Antibody variants against a PadR family regulator

The starting design is an antibody Fv modelled against a bacterial DNA-binding transcriptional regulator of the PadR family.

Target: MREFLRGAVRLHILHHAAEQEIHGAWMTEELARHGYAISPGTLYPTLHRLEAEGLLTSEQRTVDGRVRRVYRATEAGRAALAEDRRALAELARELLPDLD

Starting design: VH: QVQLVQSGAEVKKPGASVKVSCKASGYTFTDYGINWMRQAPGQGLEWMGWIGTEYGYPKYADKFQGRVTFTLDTSISTAYMELSRLRSDDTAVYYCARFEFFSRSLDYWGQGTLVTVSS VL: DVVMTQSPLSLPVTLGQPASISCRSSQSVQDPDPDNWLHWYLQKPGQSPQLLIYKASNRASGVPDRFSGSGSGTDFTLKISRVEAEDVGVYYCMQSFHDELTFGQGTKLEIK

Modelled complex:
């Protein structure tokens, strides 16, 4: 379960960062809405690791009058997301054949 | 008008289990998490864990791992906490509280449920 | 586990005078943005706890403006500018930055 959760968190981060700029506080709330028990103390190191792997890039921006570090997917991050989506689709077809 | 109403007080013997309910009203149950805390007589608050209400995914404090189970019945907006292998030092008031995801704070609390474990 | 240490543990105050409660965490509860994931609760005699301050400095709905929170990282303060009779009770800080939520041991505020 924990390893699957980490994979799901990675996918959620890459998915949102490919669609828009994200920041840690927003991502913490978003993950919690989906029932992921990821603390800010776990999420921020995960964001930093994905950036160190070249899948995310970040810069400081003013958002709603506050300076925040915003992240977005790199080309490598989008490629990783596409690969992960293909793998997930193949797994879902195998394990969940009654999905419509 | 947000309200969390807990089940009534319980008296248990060592080795038994207890299940406390927490019924939510006045809001969309699956938009918030539920946390469980306890407070021994004359003592401070102790966090036991929380459960996400959309998928029922729990996180337990390490101290209670293996003894506590959180469950949900979303059809009646109710969360449950079951604590097994009770000991006398489990005597406490048990609280549920609503977990506000953006602040990660406990914005509404139930009234508490006294569980007494007597040898 | 992250230990939250409050000071003082007992706080007798004269009505109308200010009060100040300290909370120190054994590890930072601040993220890089920053946000401080530190909250304050009041438990009045015979009642459940109620949220006063979230994210270090934001008052919860319905909380009077005589309550204010400040601090960052590991050191936080709750201030009451003028203590009123209904402020009696035990004050707790709590952090939600780390995987396990932890409370301070509580500060009992009494009118002397």
């Amino acid at each position: 379960m924990r390893e699957f959760l980490r994979g799901a968190v990675r996918l959620h981060i890459l998915h949102h960062a490919a669609e828009q700029e994200i920041h840690g506080a927003w991502m913490t709330e978003e993950l919690a809405r989906h029932g992921y028990a990821i603390s800010p103390g776990t999420l921020y190191p995960t964001l930093h690791r994905l950036e160190a792997e070249g899948l995310l890039t970040s810069e400081q921006r003013t958002v709603d009058g506050r300076v925040r570090r915003v992240y977005r997917a790199t080309e490598a991050g989008r490629a990783a997301l596409a690969e992960d989506r293909r793998a997930l689709a193949e797994l879902a077809r195998e394990l969940l054949p009654d999905l419509d | 008008q947000v309200q969390l109403v807990q089940s009534g007080a319980e008296v248990k013997k060592p080795g038994a289990s207890v299940k406390v309910s927490c019924k939510a009203s006045g809001y969309t149950f699956t938009d918030y998490g539920i946390n469980w805390m306890r407070q021994a007589p004359g003592q401070g608050l102790e966090w036991m864990g929380w459960i996400g209400t959309e998928y029922g995914y729990p996180k337990y404090a390490d101290k209670f791992q293996g003894r506590v189970t959180f469950t949900l019945d979303t059809s009646i907006s109710t969360a449950y906490m079951e604590l097994s292998r009770l000991r006398s030092d489990d005597t406490a008031v048990y609280y549920c509280a609503r977990f506000e995801f953006f602040s990660r704070s406990l914005d509404y609390w139930g009234q508490g449920t006294l569980v007494t474990v007597s040898s | 586990d992250v230990v939250m240490t409050q000071s003082p543990l007992s706080l007798p105050v004269t009505l109308g005078q200010p009060a100040s409660i300290s909370c120190r965490s054994s590890q930072s509860v601040q993220d890089p943005d920053p946000d401080n994931w530190l909250h304050w609760y009041l438990q009045k005699p015979g009642q459940s706890p109620q949220l006063l301050i979230y994210k270090a400095s934001n008052r919860a709905s319905g909380v009077p403006d005589r309550f204010s929170g400040s601090g960052s990282g590991t050191d936080f303060t709750l201030k009451i500018s003028r203590v009123e009779a209904e402020d009696v009770g035990v004050y707790y800080c709590m952090q939600s930055f780390h995987d396990e939520l932890t409370f301070g041991q509580g500060t009992k505020l009494e009118i002397k």

The prefixes H: and L: mark the antibody's heavy and light chains, and unprefixed residues belong to the target. Numbering is sequential along each chain. All structures and outcomes here are computed, not measured.

The heavy chain covers the target from Glu29 to Pro40, a helix end and the loop beyond it. CDR-L3 meets Ser39 through Thr42, while the aspartate-rich CDR-L1 faces Tyr44, Arg66 and Arg68. Each mutant is made from the baseline, the best design so far, and compared with it.

Mutant 1. Q: What does H:p.Arg104Lys do to the interaction with the target? A: It greatly loosens the predicted interaction. H:Arg104 in CDR-H3 rests against Ser39 and Pro40, whereas the lysine mutant cannot be placed reliably. Both residues are positive, so arginine's reach or flat guanidinium group probably matters beyond its charge. Arginine stays.

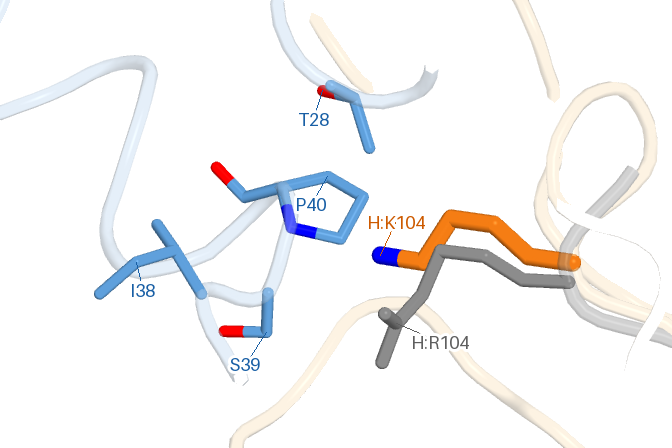
H:p.Arg104Lys is overlaid on the baseline pose, with the old side chain gray, the new one orange, and target Thr28, Ile38, Ser39 and Pro40 blue. Throughout, dashed lines are the polar contacts of just the one model drawn; the text goes by what most predictions agree on, which may be fewer bonds.

Mutant 2. Q: What happens to binding if we go with H:p.Phe102Lys? A: It is predicted to improve greatly. This CDR-H3 position lies against Glu29 before and after, and H:Trp50 gains contact with Ala32. A polar side chain plausibly suits the acidic neighbour better than a hydrophobic ring does, although no salt bridge appears. This becomes the baseline.

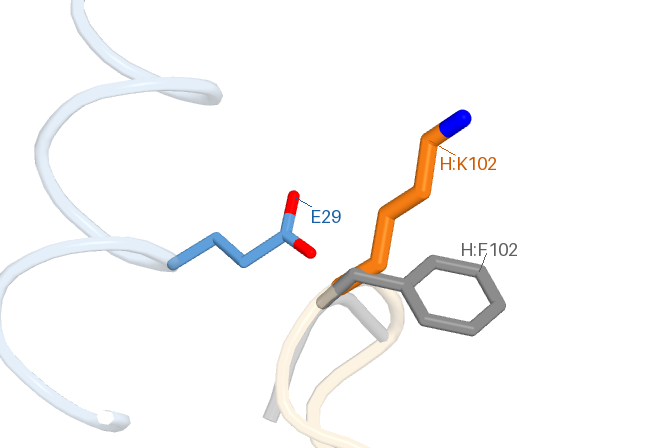
H:p.Phe102Lys is shown beside target Glu29.

Mutant 3. Q: Would the antibody bind better or worse after L:p.Asp99His? A: Worse, by prediction. L:Asp99 in CDR-L3 hydrogen-bonds to Ser39 and Thr42, but histidine only grazes Ser39. A compact carboxylate seems the better partner for these hydroxyl-bearing residues, and aspartate stays.

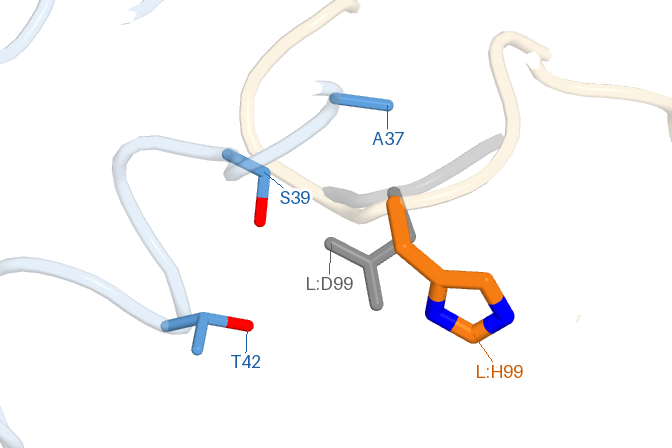
L:p.Asp99His is shown with target Ala37, Ser39 and Thr42.

Mutant 4. Q: Do H:p.Tyr57Trp and L:p.Phe97Leu bring about stronger binding than the baseline's? A: No, modelled binding weakens. In CDR-H2, H:Tyr57 touches Leu5 and Gly35, while tryptophan touches Gly35 and Tyr36. L:Leu97 keeps phenylalanine's packing against Pro40 and Gly41 and its backbone hydrogen bonds to Ser39 and Gly41. Farther off, L:Asp33 gains a salt bridge to Arg66, but it and L:Asp31 lose their hydrogen bonds to Tyr44. That loss may explain the decline, though neither swap can be blamed alone. Both are dropped.

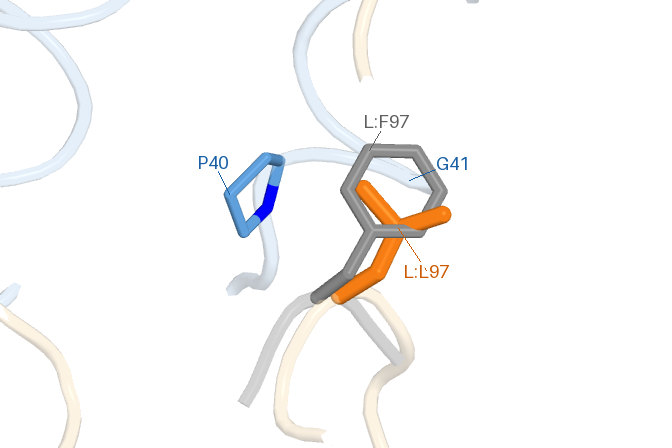
L:p.Phe97Leu is shown with target Pro40 and Gly41.

Mutant 5. Q: What does H:p.Tyr57Leu do to the interaction? A: It tightens the computed interaction. Leucine gives up Leu5 but keeps Gly35, and nearby H:Glu54 gains a hydrogen bond to His34. A smaller side chain may let CDR-H2 settle more comfortably against the target. The swap joins the baseline.

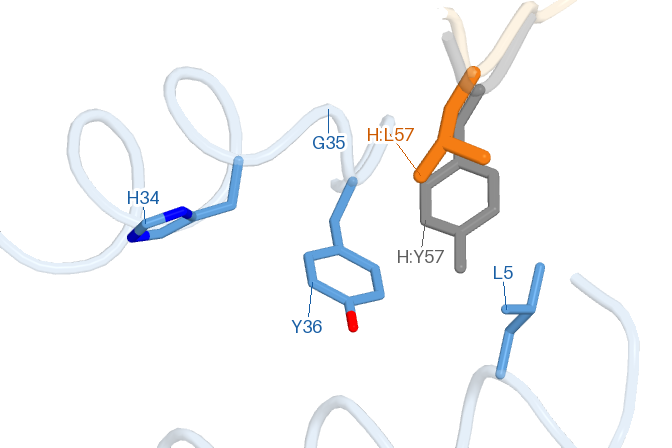
H:p.Tyr57Leu is shown with target Leu5, His34, Gly35 and Tyr36.

Mutant 6. Q: What happens to binding with H:p.Phe101Pro? A: Predicted binding is roughly unchanged. Proline lies against Ala32 and Arg33 as phenylalanine does, suggesting that this CDR-H3 contact needs no aromatic ring. Elsewhere, H:Leu57 shifts from Gly35 to Tyr36, H:Trp50 picks up Tyr36 and L:Trp37 picks up Thr28, while L:Asp33 loses its bond to the Arg69 backbone. The baseline stands.

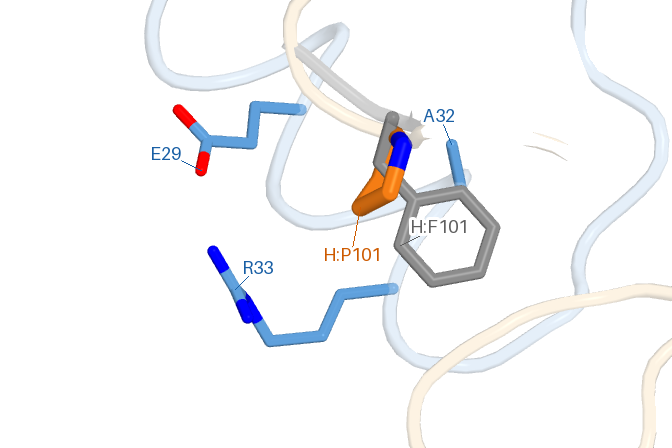
H:p.Phe101Pro is shown with target Glu29, Ala32 and Arg33.

Mutant 7. Q: Would binding be better or worse after L:p.Pro32Leu? A: Far worse, in the model. Both residues lean on Tyr44, so the contacts do not explain the drop. Proline's constrained backbone may hold CDR-L1 in a shape that presents the neighbouring aspartates to the target. Proline stays.

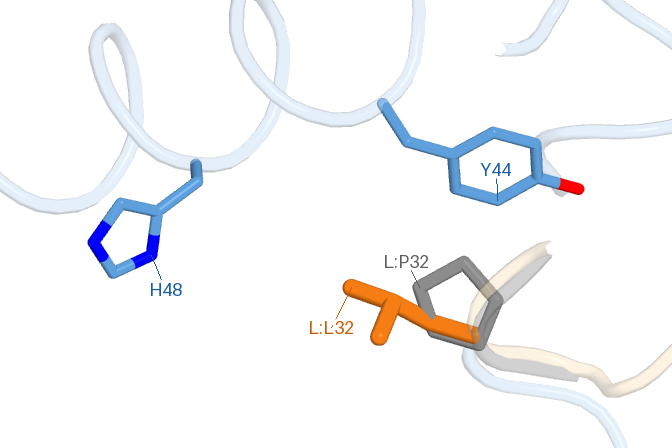
L:p.Pro32Leu is shown with target Tyr44 and His48.

Mutant 8. Q: Does L:p.Pro32Lys give stronger binding than the baseline's? A: No, predicted binding weakens sharply. Proline sits against Tyr44, but with lysine no dependable bound arrangement emerges. Since hydrophobic and charged replacements both fare badly, the proline ring itself is probably what counts. The swap is discarded.

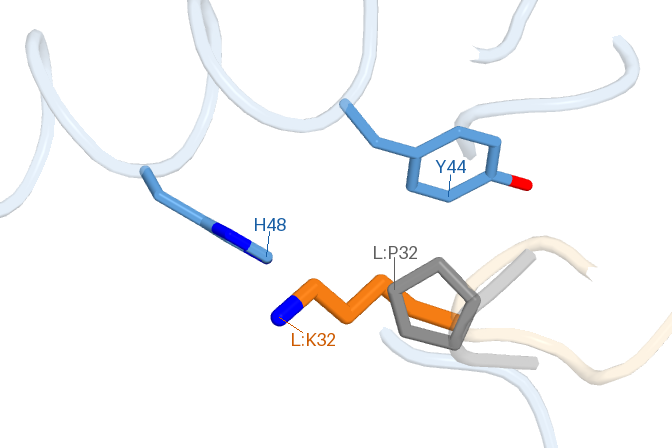
L:p.Pro32Lys is overlaid on the baseline pose near target Tyr44 and His48.

Mutant 9. Q: What do L:p.Asp31Lys and L:p.Asp35Trp do to the interaction? A: They are predicted to loosen it severely. In the baseline, L:Asp31 hydrogen-bonds to Tyr44 and L:Asp35 forms salt bridges with Arg66 and Arg68. The mutant's placement is uncertain. Trading two acids for a base and a bulky ring probably clashes with the needs of this positive patch, though the effects cannot be separated. Neither swap is kept.

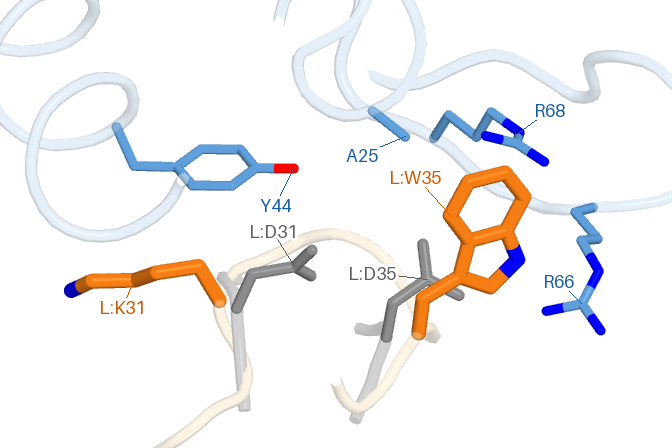
L:p.Asp31Lys and L:p.Asp35Trp are shown with target Ala25, Tyr44, Arg66 and Arg68.

Mutant 10. Q: What happens if we go with H:p.Arg104Val? A: Computed binding gets much weaker. Valine loses arginine's contacts with Ser39 and Pro40 and merely brushes Thr28. H:Trp50 also parts from Gly35, and H:Glu54 loses its bond to His34. Together with the lysine result, this suggests that the site favors both arginine's length and its head group. Arginine stays.

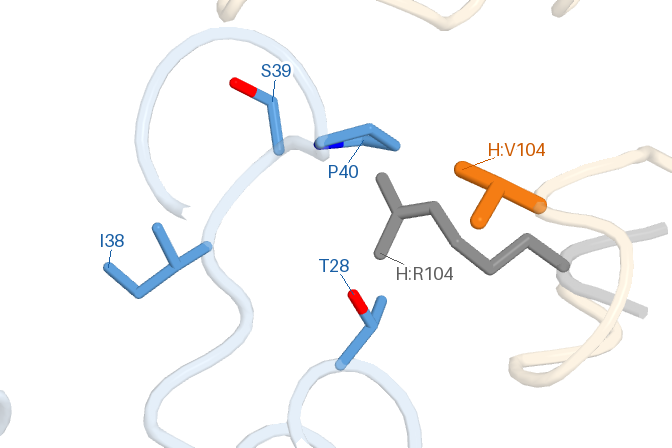
H:p.Arg104Val is shown with target Thr28, Ile38, Ser39 and Pro40.

Mutant 11. Q: Would the antibody bind better or worse after H:p.Asp31Tyr and H:p.Phe101Tyr? A: Neither; binding is expected to be similar. H:Asp31 in CDR-H1 only skims Arg33, and its replacement finds no lasting contact. H:Tyr101 keeps Ala32 but not Arg33, and the bond from H:Glu54 to His34 disappears. These contacts seem dispensable here, unless the swaps offset each other. The baseline is unchanged.

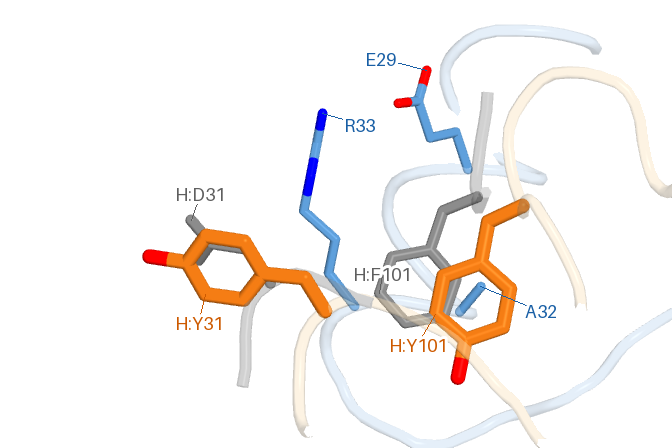
H:p.Asp31Tyr and H:p.Phe101Tyr are shown with target Glu29, Ala32 and Arg33.

Mutant 12. Q: Do H:p.Phe101Ile and L:p.Asp35Thr bring about stronger binding? A: No, modelled binding is far weaker. Isoleucine keeps Ala32 and trades Arg33 for Glu29. Threonine makes no stable contact, forfeiting the salt bridges to Arg66 and Arg68. Hydrogen bonds from L:Asp31 and L:Asp33 to Tyr44, and from H:Glu54 to His34, also vanish. Because H:Phe101 tolerates other replacements, the lost charge is the likelier cause, though it is not tested alone. Both swaps are dropped.

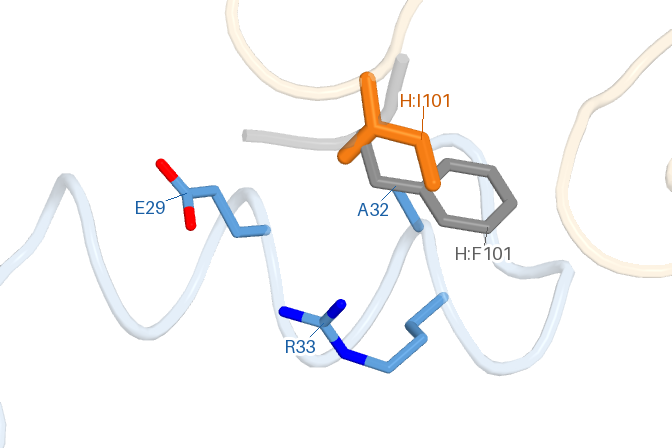
H:p.Phe101Ile is shown with target Glu29, Ala32 and Arg33.

Mutant 13. Q: What do H:p.Phe101His and L:p.Asp35Ile do to the interaction? A: They loosen it greatly in the prediction. Histidine retains Ala32 and Arg33, while isoleucine exchanges both salt bridges for a glancing touch on Ala25. CDR-H2 loses its Gly35 packing and the His34 hydrogen bond, though H:Leu57 reaches Tyr36. A new salt bridge from L:Asp33 to Arg66 apparently cannot compensate. The missing carboxylate is again a suspect, and neither swap is kept.

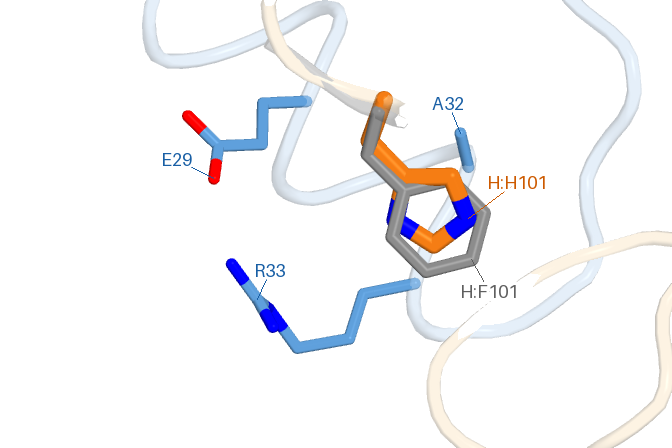
H:p.Phe101His is shown with target Glu29, Ala32 and Arg33.

Mutant 14. Q: What happens to binding with H:p.Phe101Trp and L:p.Asp33Tyr? A: It is predicted to get much weaker. Tryptophan keeps Ala32 and moves from Arg33 to Glu29. Tyrosine lies along Arg68 and Arg69 and bonds to the backbones of Gly24 and Arg69, but lacks aspartate's hold on Tyr44 and its salt bridge to Arg68. L:Asp35 loses its Arg68 bridge too. Poorer charge pairing plausibly outweighs the new contacts, although tryptophan may contribute to the drop. The baseline stands.

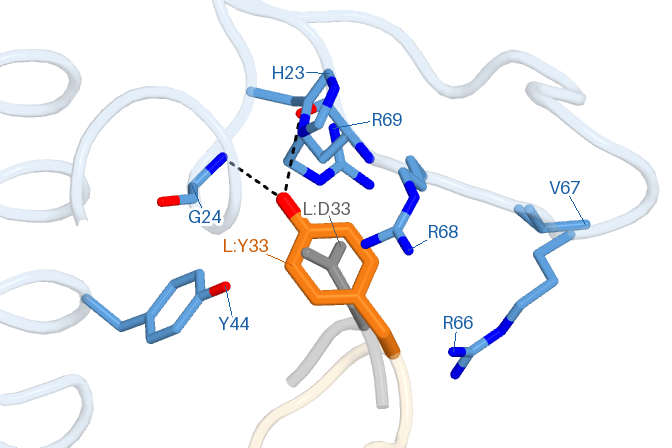
L:p.Asp33Tyr is shown with target residues including Gly24, Tyr44, Arg66, Arg68 and Arg69.

Mutant 15. Q: Would binding be better or worse after H:p.Lys102Ser and L:p.Pro34Gly? A: Better, by prediction. Serine keeps the Glu29 contact, suggesting that positive charge is not essential there. Glycine loses proline's backbone hydrogen bond to Arg66 and hardly meets that residue. L:Asp33 now bonds to Arg66 through its own backbone, while giving up its Tyr44 packing and Arg68 salt bridge. Glycine may let the loop readjust, but neither swap can be credited alone. Both are carried forward.

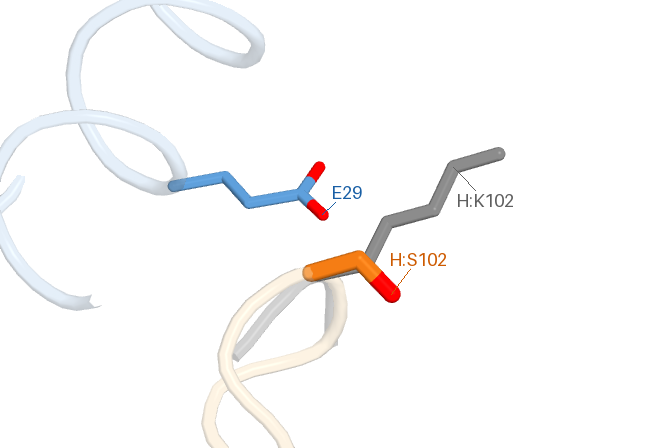
H:p.Lys102Ser is shown beside target Glu29.

Mutant 15 is the best design overall and is predicted to bind far better than the start, with a confidently modelled interface. It differs from the start by H:p.Tyr57Leu, H:p.Phe102Ser and L:p.Pro34Gly.

Final design: VH: QVQLVQSGAEVKKPGASVKVSCKASGYTFTDYGINWMRQAPGQGLEWMGWIGTEYGLPKYADKFQGRVTFTLDTSISTAYMELSRLRSDDTAVYYCARFEFSSRSLDYWGQGTLVTVSS VL: DVVMTQSPLSLPVTLGQPASISCRSSQSVQDPDGDNWLHWYLQKPGQSPQLLIYKASNRASGVPDRFSGSGSGTDFTLKISRVEAEDVGVYYCMQSFHDELTFGQGTKLEIK

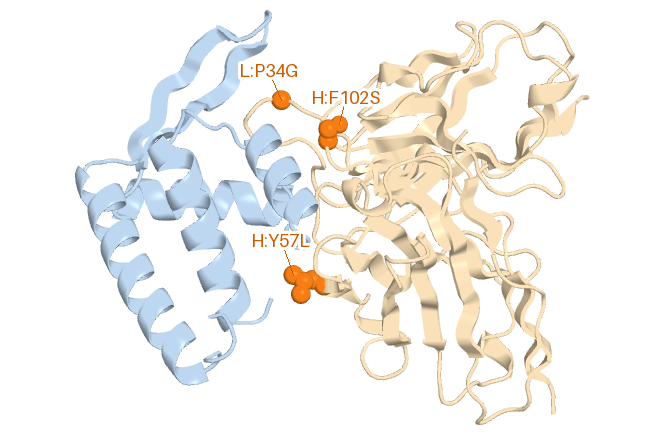
The final complex is shown with the target pale blue, the antibody pale orange, and side chains that differ from the start as orange spheres.

Against this target, the predictions favor an acidic CDR-L1, with L:Asp31, L:Asp33 and L:Asp35 facing Tyr44, Arg66 and Arg68, although that evidence comes from paired swaps. Single swaps support a rigid L:Pro32 against Tyr44, a long H:Arg104 across Ser39 and Pro40, and a hydrogen-bonding L:Asp99 at Ser39 and Thr42. H:Trp50 supplies broad packing but is never varied.

The predictions also prefer a modest aliphatic side chain, H:Leu57, beside Gly35 and a polar one, such as H:Ser102 or H:Lys102, beside Glu29, while H:Phe101 appears tolerant of change. They argue against aromatic rings at heavy positions 57 and 102, against replacing H:Arg104 or L:Pro32, and against removing the light chain's interface carboxylates.